Side-chain swaps in a nanobody against a DUF971 protein

The target was a DUF971 domain-containing protein from Planctomycetota: MVQPTELKLVDPSRLRIAWSDGEIREYSIHELRDRCPCATCRERRTAPPPPPTELPVLSPAETQPLRIVAMEPTGRYAYHIRFSDGHDTGIYTLDLLRELGSLPSEGAQ

The starting nanobody, numbered sequentially along its chain, was: QVQLVESGGGLVQVGGSLRLSCVVSGSPFNYATIGWYRQAPGKRREMVADIDPFGLANYAGSVKGRFTISRDNAKKTSYLQMNNVKPEDTGVYYCRLESMGSYWGQGTQVTVSS

In silico complex, binder last:
Amino acid sequence: MVQPTELKLVDPSRLRIAWSDGEIREYSIHELRDRCPCATCRERRTAPPPPPTELPVLSPAETQPLRIVAMEPTGRYAYHIRFSDGHDTGIYTLDLLRELGSLPSEGAQ
Amino acid sequence: QVQLVESGGGLVQVGGSLRLSCVVSGSPFNYATIGWYRQAPGKRREMVADIDPFGLANYAGSVKGRFTISRDNAKKTSYLQMNNVKPEDTGVYYCRLESMGSYWGQGTQVTVSS
């Protein structure tokens, strides 16, 4: 079974996961947050944009750079991720994590 | 059951050094943020430093450059190296684990004397 072998930040905004089959993928923390698979986040992605006058005012925590506070294995095939904006309802399957992100930049190209 | 046990507190002279340890059991330590907070009598508990699951550390301005937080995931332990201590560093130091819940240790006393 393919599993993560190393998780590290390549910079404060980007997570790198090395996998047991040798693949390496990099993820912006913003992408992980935007692509949260929970029902609320999926619904938000498909809903019409709200009128600008109804948008809530962001809290000070929501204006700070986004960070991962915790990223815990859940079962054998997923991670539960908690973000610094307080969002913690996302269960990211390993399959999803292998779909998201991108290959690392090739420095020789 | 999550348990956090601080150690290494004690008496230290102004300008001296002290190393605190926090050992965590009963939680997936490797995947959580671990941090240190302190409280002097009559004052609010304040953040001193934390270190996220990936090793990125953050510090309160009052300790930046003097204190260093680290973690050893194999030992499920966080360390706070306190250098060039000042009288205002006196207080009870608590470690905190932030996973899907927030867990606190019982604290260790640090007293800075002249």
């Amino acid at each position: 079974m393919v599993q993560p072998t190393e998780l590290k930040l390549v910079d404060p905004s980007r997570l790198r996961i090395a996998w047991s089959d040798g693949e390496i993928r990099e993820y912006s923390i913003h992408e992980l947050r935007d692509r949260c698979p929970c029902a609320t986040c999926r619904e938000r992605r498909t809903a019409p944009p709200p009128p600008p006058t109804e948008l809530p005012v962001l809290s000070p925590a929501e204006t700070q750079p986004l960070r991962i506070v915790a990223m815990e294995p859940t079962g054998r095939y997923a991670y539960h991720i908690r973000f610094s904006d307080g969002h913690d309802t996302g269960i990211y399957t390993l399959d999803l994590l292998r779909e998201l992100g991108s290959l690392p930049s090739e420095g020789a190209q | 059951q999550v348990q956090l046990v601080e150690s290494g507190g004690g008496l230290v002279q102004v300008g001296g050094s002290l190393r605190l340890s926090c050992v965590v059991s009963g939680s997936p330590f490797n995947y959580a943020t671990i941090g240190w907070y302190r409280q002097a009598p009559g004052k609010r508990r304040e953040m001193v430093a934390d270190i996220d699951p990936f090793g990125l550390a953050n510090y309160a301005g009052s300790v930046k450059g003097r204190f260093t937080i680290s973690r050893d995931n194999a030992k499920k332990t966080s360390y706070l190296q306190m250098n060039n201590v000042k009288p205002e560093d006196t207080g009870v130091y608590y470690c905190r684990l932030e996973s899907m819940g927030s867990y606190w240790g019982q604290g260790t006393q640090v007293t800075v004397s002249s």

All structures and outcomes here were predicted by computer rather than measured.

Step 1. The binder's Thr33 (CDR1) went to Tyr and Met100 (CDR3) to Gly. Thr33 had hydrogen-bonded to the backbone of target Val69, while Met100 lay against target Ala70, Glu72, His80 and Arg82. With these swaps in place, predicted binding was weaker than for the parent, the best design so far. No reliable binding pose emerged. Tyrosine may have crowded the backbone pairing, or glycine may have left a gap.

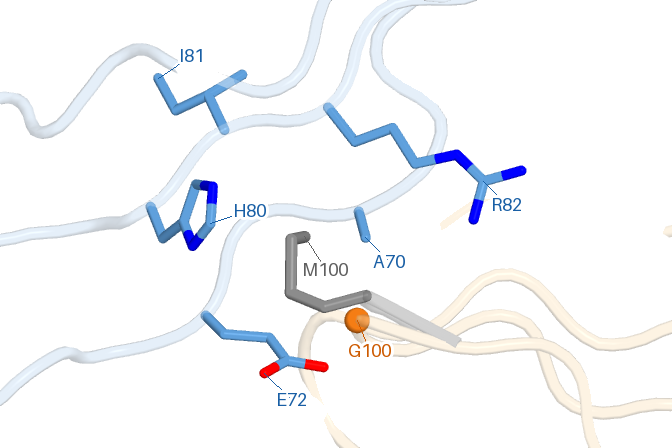
Met100 to Gly, overlaid on the parent's pose near target Ala70, Glu72, His80 and Arg82, with the old side chain gray, the new one orange and target residues blue. Only one of the repeated predictions is pictured each time, with dashes for its possible hydrogen bonds; only those that persist from model to model count as bonds in the text.

Step 2. The binder's Leu56 (CDR2), which rested on target Leu9, went to Ile, and Gly101 (CDR3), which grazed target Arg82, went to Asp. The pair came out with diminished predicted affinity and was dropped. Its placement was uncertain, so neither the altered branching nor the added negative charge could be singled out.

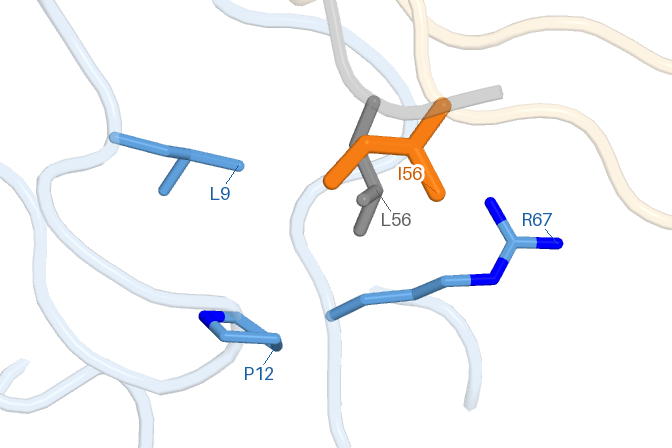
Leu56 to Ile, with target Leu9, Pro12 and Arg67.

Step 3. In CDR3, Ser99 went to Pro and Gly101 to Arg. The backbone of Ser99 had hydrogen-bonded to target Arg82, which Gly101 only brushed. Given these swaps, the model expected poorer binding, and the parent stayed. The variant had no dependable pose. Proline restricts the backbone and could have bent the loop, though the arginine had changed too.

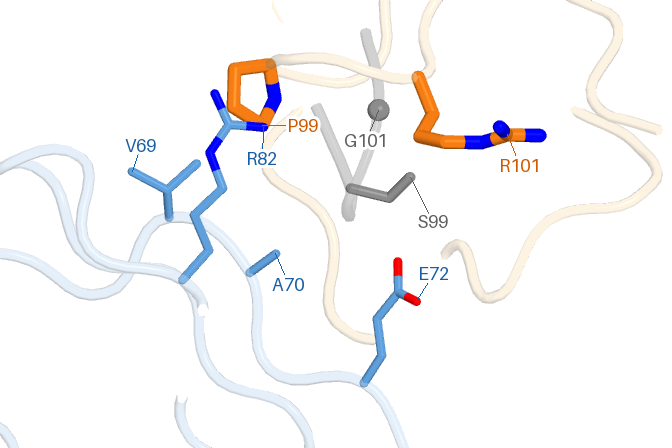
Ser99 to Pro and Gly101 to Arg, overlaid on the parent's pose near target Val69, Ala70, Glu72 and Arg82.

Step 4. The binder's Gly101, at the fringe of target Arg82, went to Arg on its own. Predicted binding strength was higher, and this variant became the parent. Arg101 still only skimmed Arg82, and binder Met100 lost touch with target Glu72, so the contacts did not explain the gain. The result did point to proline as the likely problem in step 3.

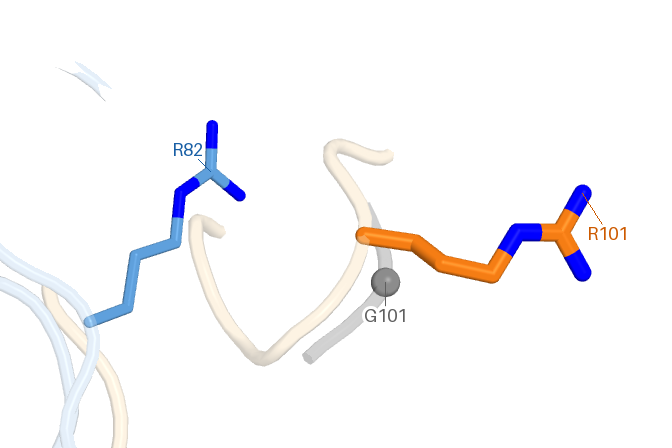
Gly101 to Arg, with target Arg82.

Step 5. The binder's Leu56, now lying on target Leu9 and Pro12, went to Glu, and Arg101, marginally touching target Arg82, went back to Gly. This was a large predicted loss for binding and was discarded. No trustworthy pose was found. Besides undoing the previous gain, the pair put a charge beside nonpolar target side chains, where shedding water would probably be costly.

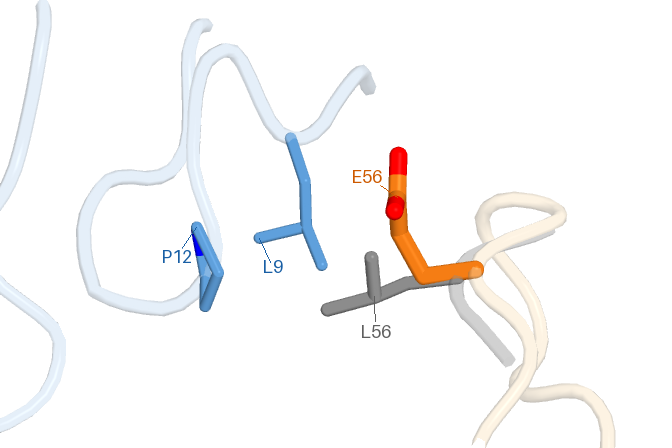
Leu56 to Glu, with target Leu9 and Pro12.

Step 6. The binder's Tyr31 (CDR1) went to Trp and Phe54 (CDR2) to Ile. Tyr31 had paired backbones with target Met71 and leaned on Glu72 and Pro73; Phe54 had nestled among target Leu7, Leu9, Leu15, Ile68 and Met71. The swaps were expected to lower affinity sharply and were not kept. The pose was unresolved. Isoleucine may have underfilled the hydrophobic patch, but this variant could not separate that from the larger ring at 31.

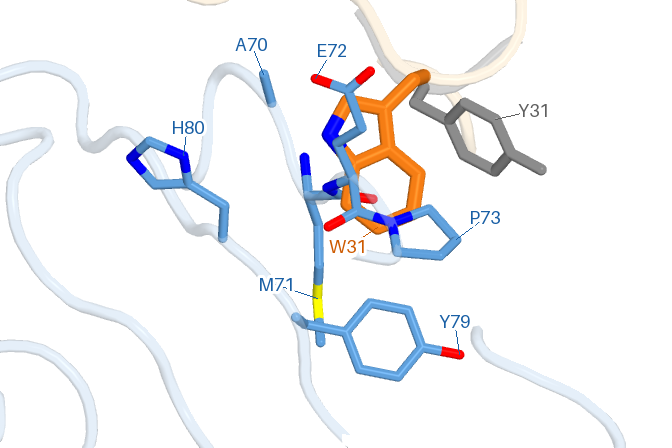
Tyr31 to Trp, overlaid on the parent's pose near target Met71, Glu72, Pro73 and Tyr79.

Step 7. The binder's Asn58 (CDR2), just reaching target Arg67, went to Asp, and Met100, spanning target Ala70, His80 and Arg82, went to Thr. With both in place, modelled binding was far weaker, and the parent remained. The model could not place the variant with confidence. Short, branched threonine probably lacked methionine's reach, although the aspartate may have contributed.

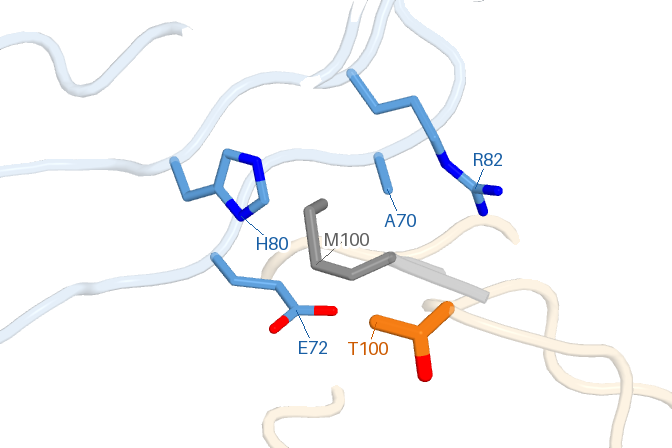
Met100 to Thr, with target Ala70, Glu72, His80 and Arg82.

Step 8. The binder's Pro53 (CDR2), which sat against target Val69, went to Leu. Predicted affinity improved, and the swap was carried forward. Leu53 met target Met71 instead, and binder Met100 regained target Glu72. A longer nonpolar side chain plausibly suited the greasy methionine, and removing proline may also have let the loop settle differently.

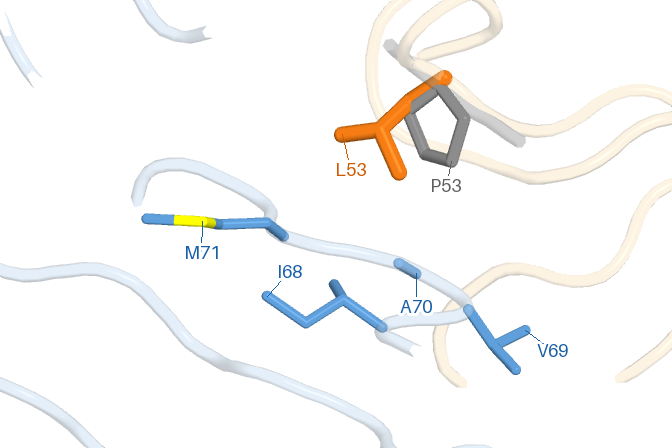
Pro53 to Leu, with target Ile68, Val69, Ala70 and Met71.

Step 9. The binder's Met100, stretched across target Ala70, Glu72, His80 and Arg82, went to Gly alone. Given this swap, the model expected greatly diminished binding, and methionine was retained. No convincing pose remained. Here the effect belonged to one position: methionine's long, flexible chain seemed to be needed to cover these neighboring target strands.

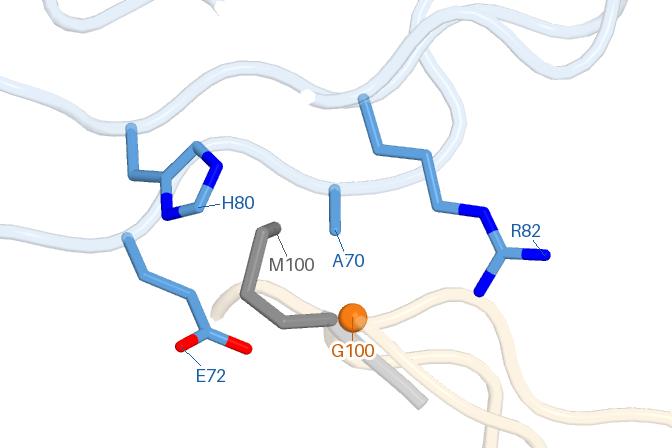
Met100 to Gly, overlaid on the parent's pose near target Ala70, Glu72, His80 and Arg82.

Step 10. The binder's Tyr31 went to Ser and Leu56 to His. Tyr31 had its backbone bond to target Met71 and covered Glu72 and Pro73, while Leu56 touched target Pro12. Predicted binding strength was much lower, so the parent stood. Ser31 kept the backbone bond and Glu72 but lost Pro73, and His56 only grazed Leu9 and Pro12. Binder Leu53 picked up target Ile68, which apparently did not offset the thinner packing at the swapped sites.

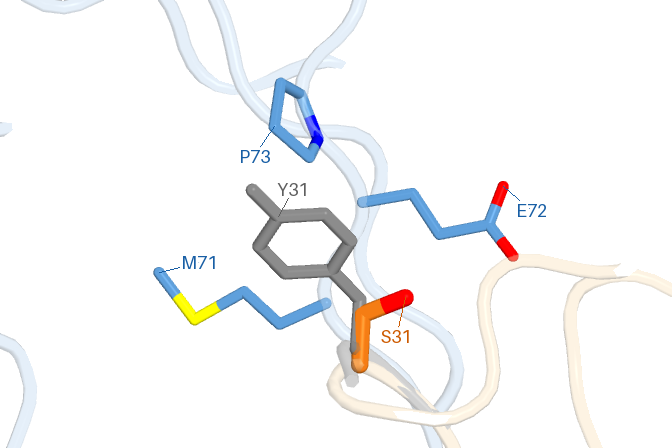
Tyr31 to Ser, with target Met71, Glu72 and Pro73.

Step 11. The binder's Met100 and Arg101 both went to Gly. Met100 had covered target Ala70, Glu72, His80 and Arg82, with Arg101 at the edge of Arg82. The double swap was a heavy predicted loss and was set aside. Its pose was unreliable. Step 9 suggested that removing methionine was enough, and adjacent glycines may also have loosened CDR3.

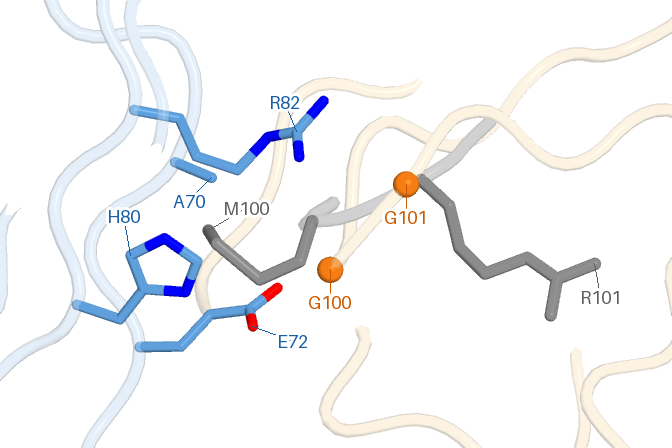
Met100 to Gly and Arg101 to Gly, with target Ala70, Glu72, His80 and Arg82.

Step 12. The binder's Leu53, in contact with target Met71, went to Tyr, and Ser99, bonded through its backbone to target Arg82, went to Thr. These swaps were expected to reduce affinity greatly, and neither was kept. No clear pose emerged. Both added bulk, so crowding was plausible, but at which site remained unknown.

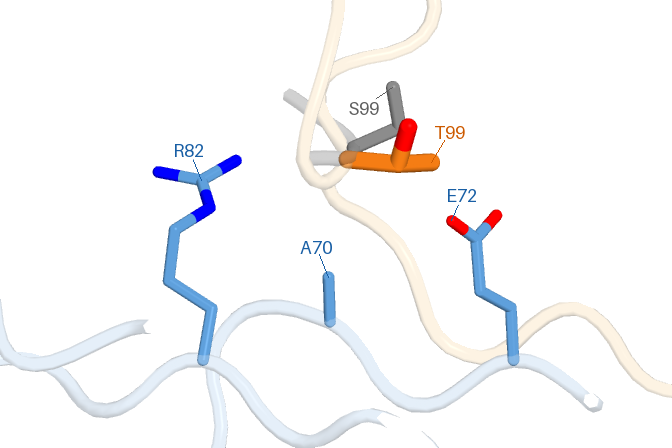
Ser99 to Thr, with target Ala70, Glu72 and Arg82.

Step 13. The binder's Tyr31, backbone-paired with target Met71 and resting on Glu72 and Pro73, went to Arg. With arginine in place, predicted binding was far weaker, and the parent was unchanged. Arg31 held the backbone bond and touched Glu72, but formed no salt bridge and lost Pro73. Binder Leu53 gained target Ile68, while Met100 slipped off target Arg82. As with serine, the loss suggested that an aromatic face against Pro73 mattered, and a charge opposite to Glu72 was no substitute.

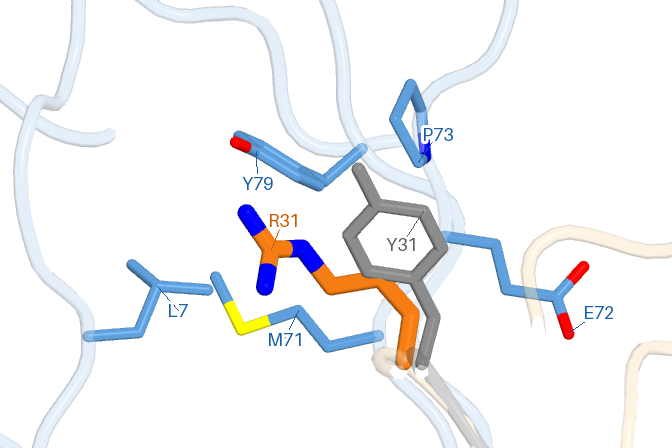
Tyr31 to Arg, with target Met71, Glu72, Pro73 and Tyr79.

Step 14. The binder's Leu56, which lay against target Pro12, went to Arg. Predicted affinity fell steeply, so leucine stayed. Arg56 still touched Pro12, and the contacts alone did not account for the drop. A charge may have been unwelcome on this nonpolar edge, though the decline with isoleucine in step 2 left open a role for shape as well.

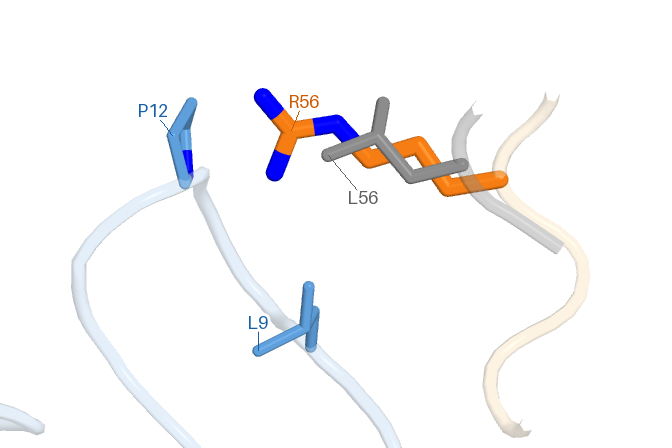
Leu56 to Arg, with target Leu9 and Pro12.

Step 15. The binder's Phe54, surrounded by target Leu7, Lys8, Leu9, Leu15 and Ile68, went to Leu. Given this swap, the model expected much poorer binding, and phenylalanine was kept. The variant could not be placed reliably. Since leucine is also hydrophobic, the patch probably needed the size and flat shape of the ring, which could also explain step 6.

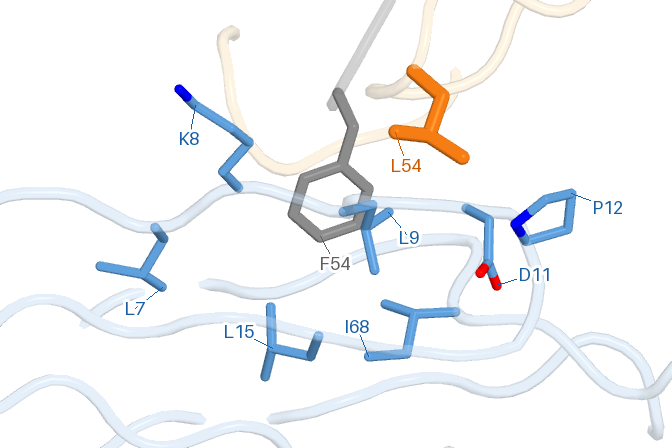
Phe54 to Leu, with target Leu7, Lys8, Leu9, Leu15 and Ile68.

Step 16. In CDR1, Pro28 went to Leu and Tyr31 to Trp. Pro28 had touched target Glu72; Tyr31 had paired backbones with target Met71 and lain on Glu72 and Pro73. Predicted binding strength rose, and this variant became the parent. Leu28 stayed on Glu72, while Trp31 kept the backbone bond and Pro73 and traded Glu72 for packing against Met71. Binder Ser99 lost its backbone bond to target Arg82, and Met100 left target Ala70. The broader ring may have covered the nonpolar surface better, but neither swap was tested alone.

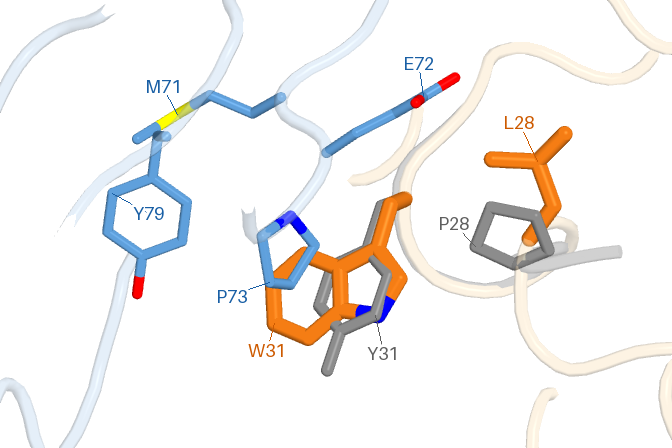
Pro28 to Leu and Tyr31 to Trp, with target Met71, Glu72, Pro73 and Tyr79.

Step 17. The binder's Thr33, hydrogen-bonded to the backbone of target Val69 through both its own backbone and its side chain, went to Asn. This was a large predicted loss for binding and was not adopted. No credible pose was found. Asparagine can also hydrogen-bond, so threonine's short reach and preference for extended backbone probably mattered, consistent with the tyrosine variant in step 1.

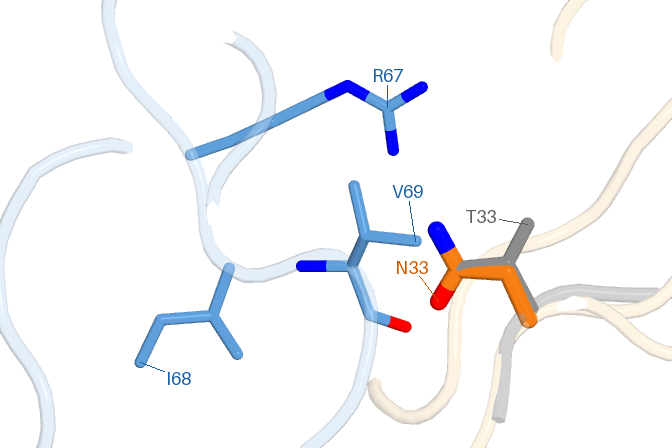
Thr33 to Asn, with target Arg67, Ile68 and Val69.

The best design was the one from step 16, carrying Pro28 to Leu, Tyr31 to Trp, Pro53 to Leu and Gly101 to Arg. It was predicted to bind far better than the start, with moderate confidence in the modelled interface.

Its sequence was: QVQLVESGGGLVQVGGSLRLSCVVSGSLFNWATIGWYRQAPGKRREMVADIDLFGLANYAGSVKGRFTISRDNAKKTSYLQMNNVKPEDTGVYYCRLESMRSYWGQGTQVTVSS

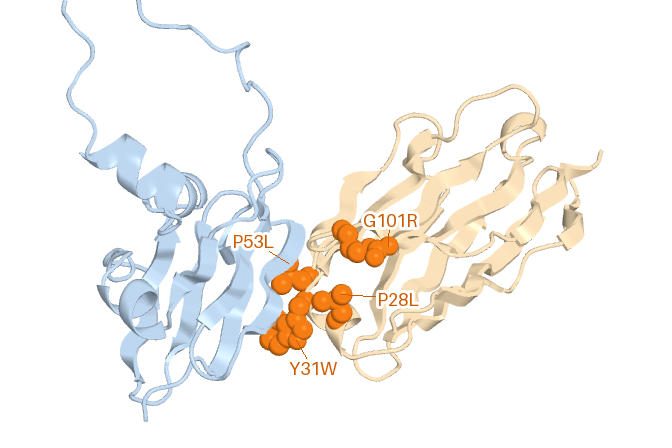
The whole final complex, with the target pale blue, the binder pale orange and side chains that differ from the start as orange spheres.

The predictions favored a binder that paired its backbone with the target strand at Val69 and Met71 and packed nonpolar side chains around it. That meant threonine at binder position 33 and an aromatic ring at 31 over target Pro73, with Trp31 alongside Leu28 doing best. CDR2 needed Phe54 in the patch of target Leu7, Leu9, Leu15 and Ile68, and Leu56 beside Leu9 and Pro12. In CDR3, the long Met100 finally lay across target Glu72, His80, Ile81 and Arg82, and Ser99 hydrogen-bonded to Glu72. Binder Glu98 touched Val69 and formed a salt bridge with Arg82, but was never varied. Leu53 and Arg101 were favored too, although neither was a main contact in the final model.

The predictions argued against shortening Met100, replacing Thr33, removing the ring at 31 or 54, putting a charge at 56, or placing proline at 99.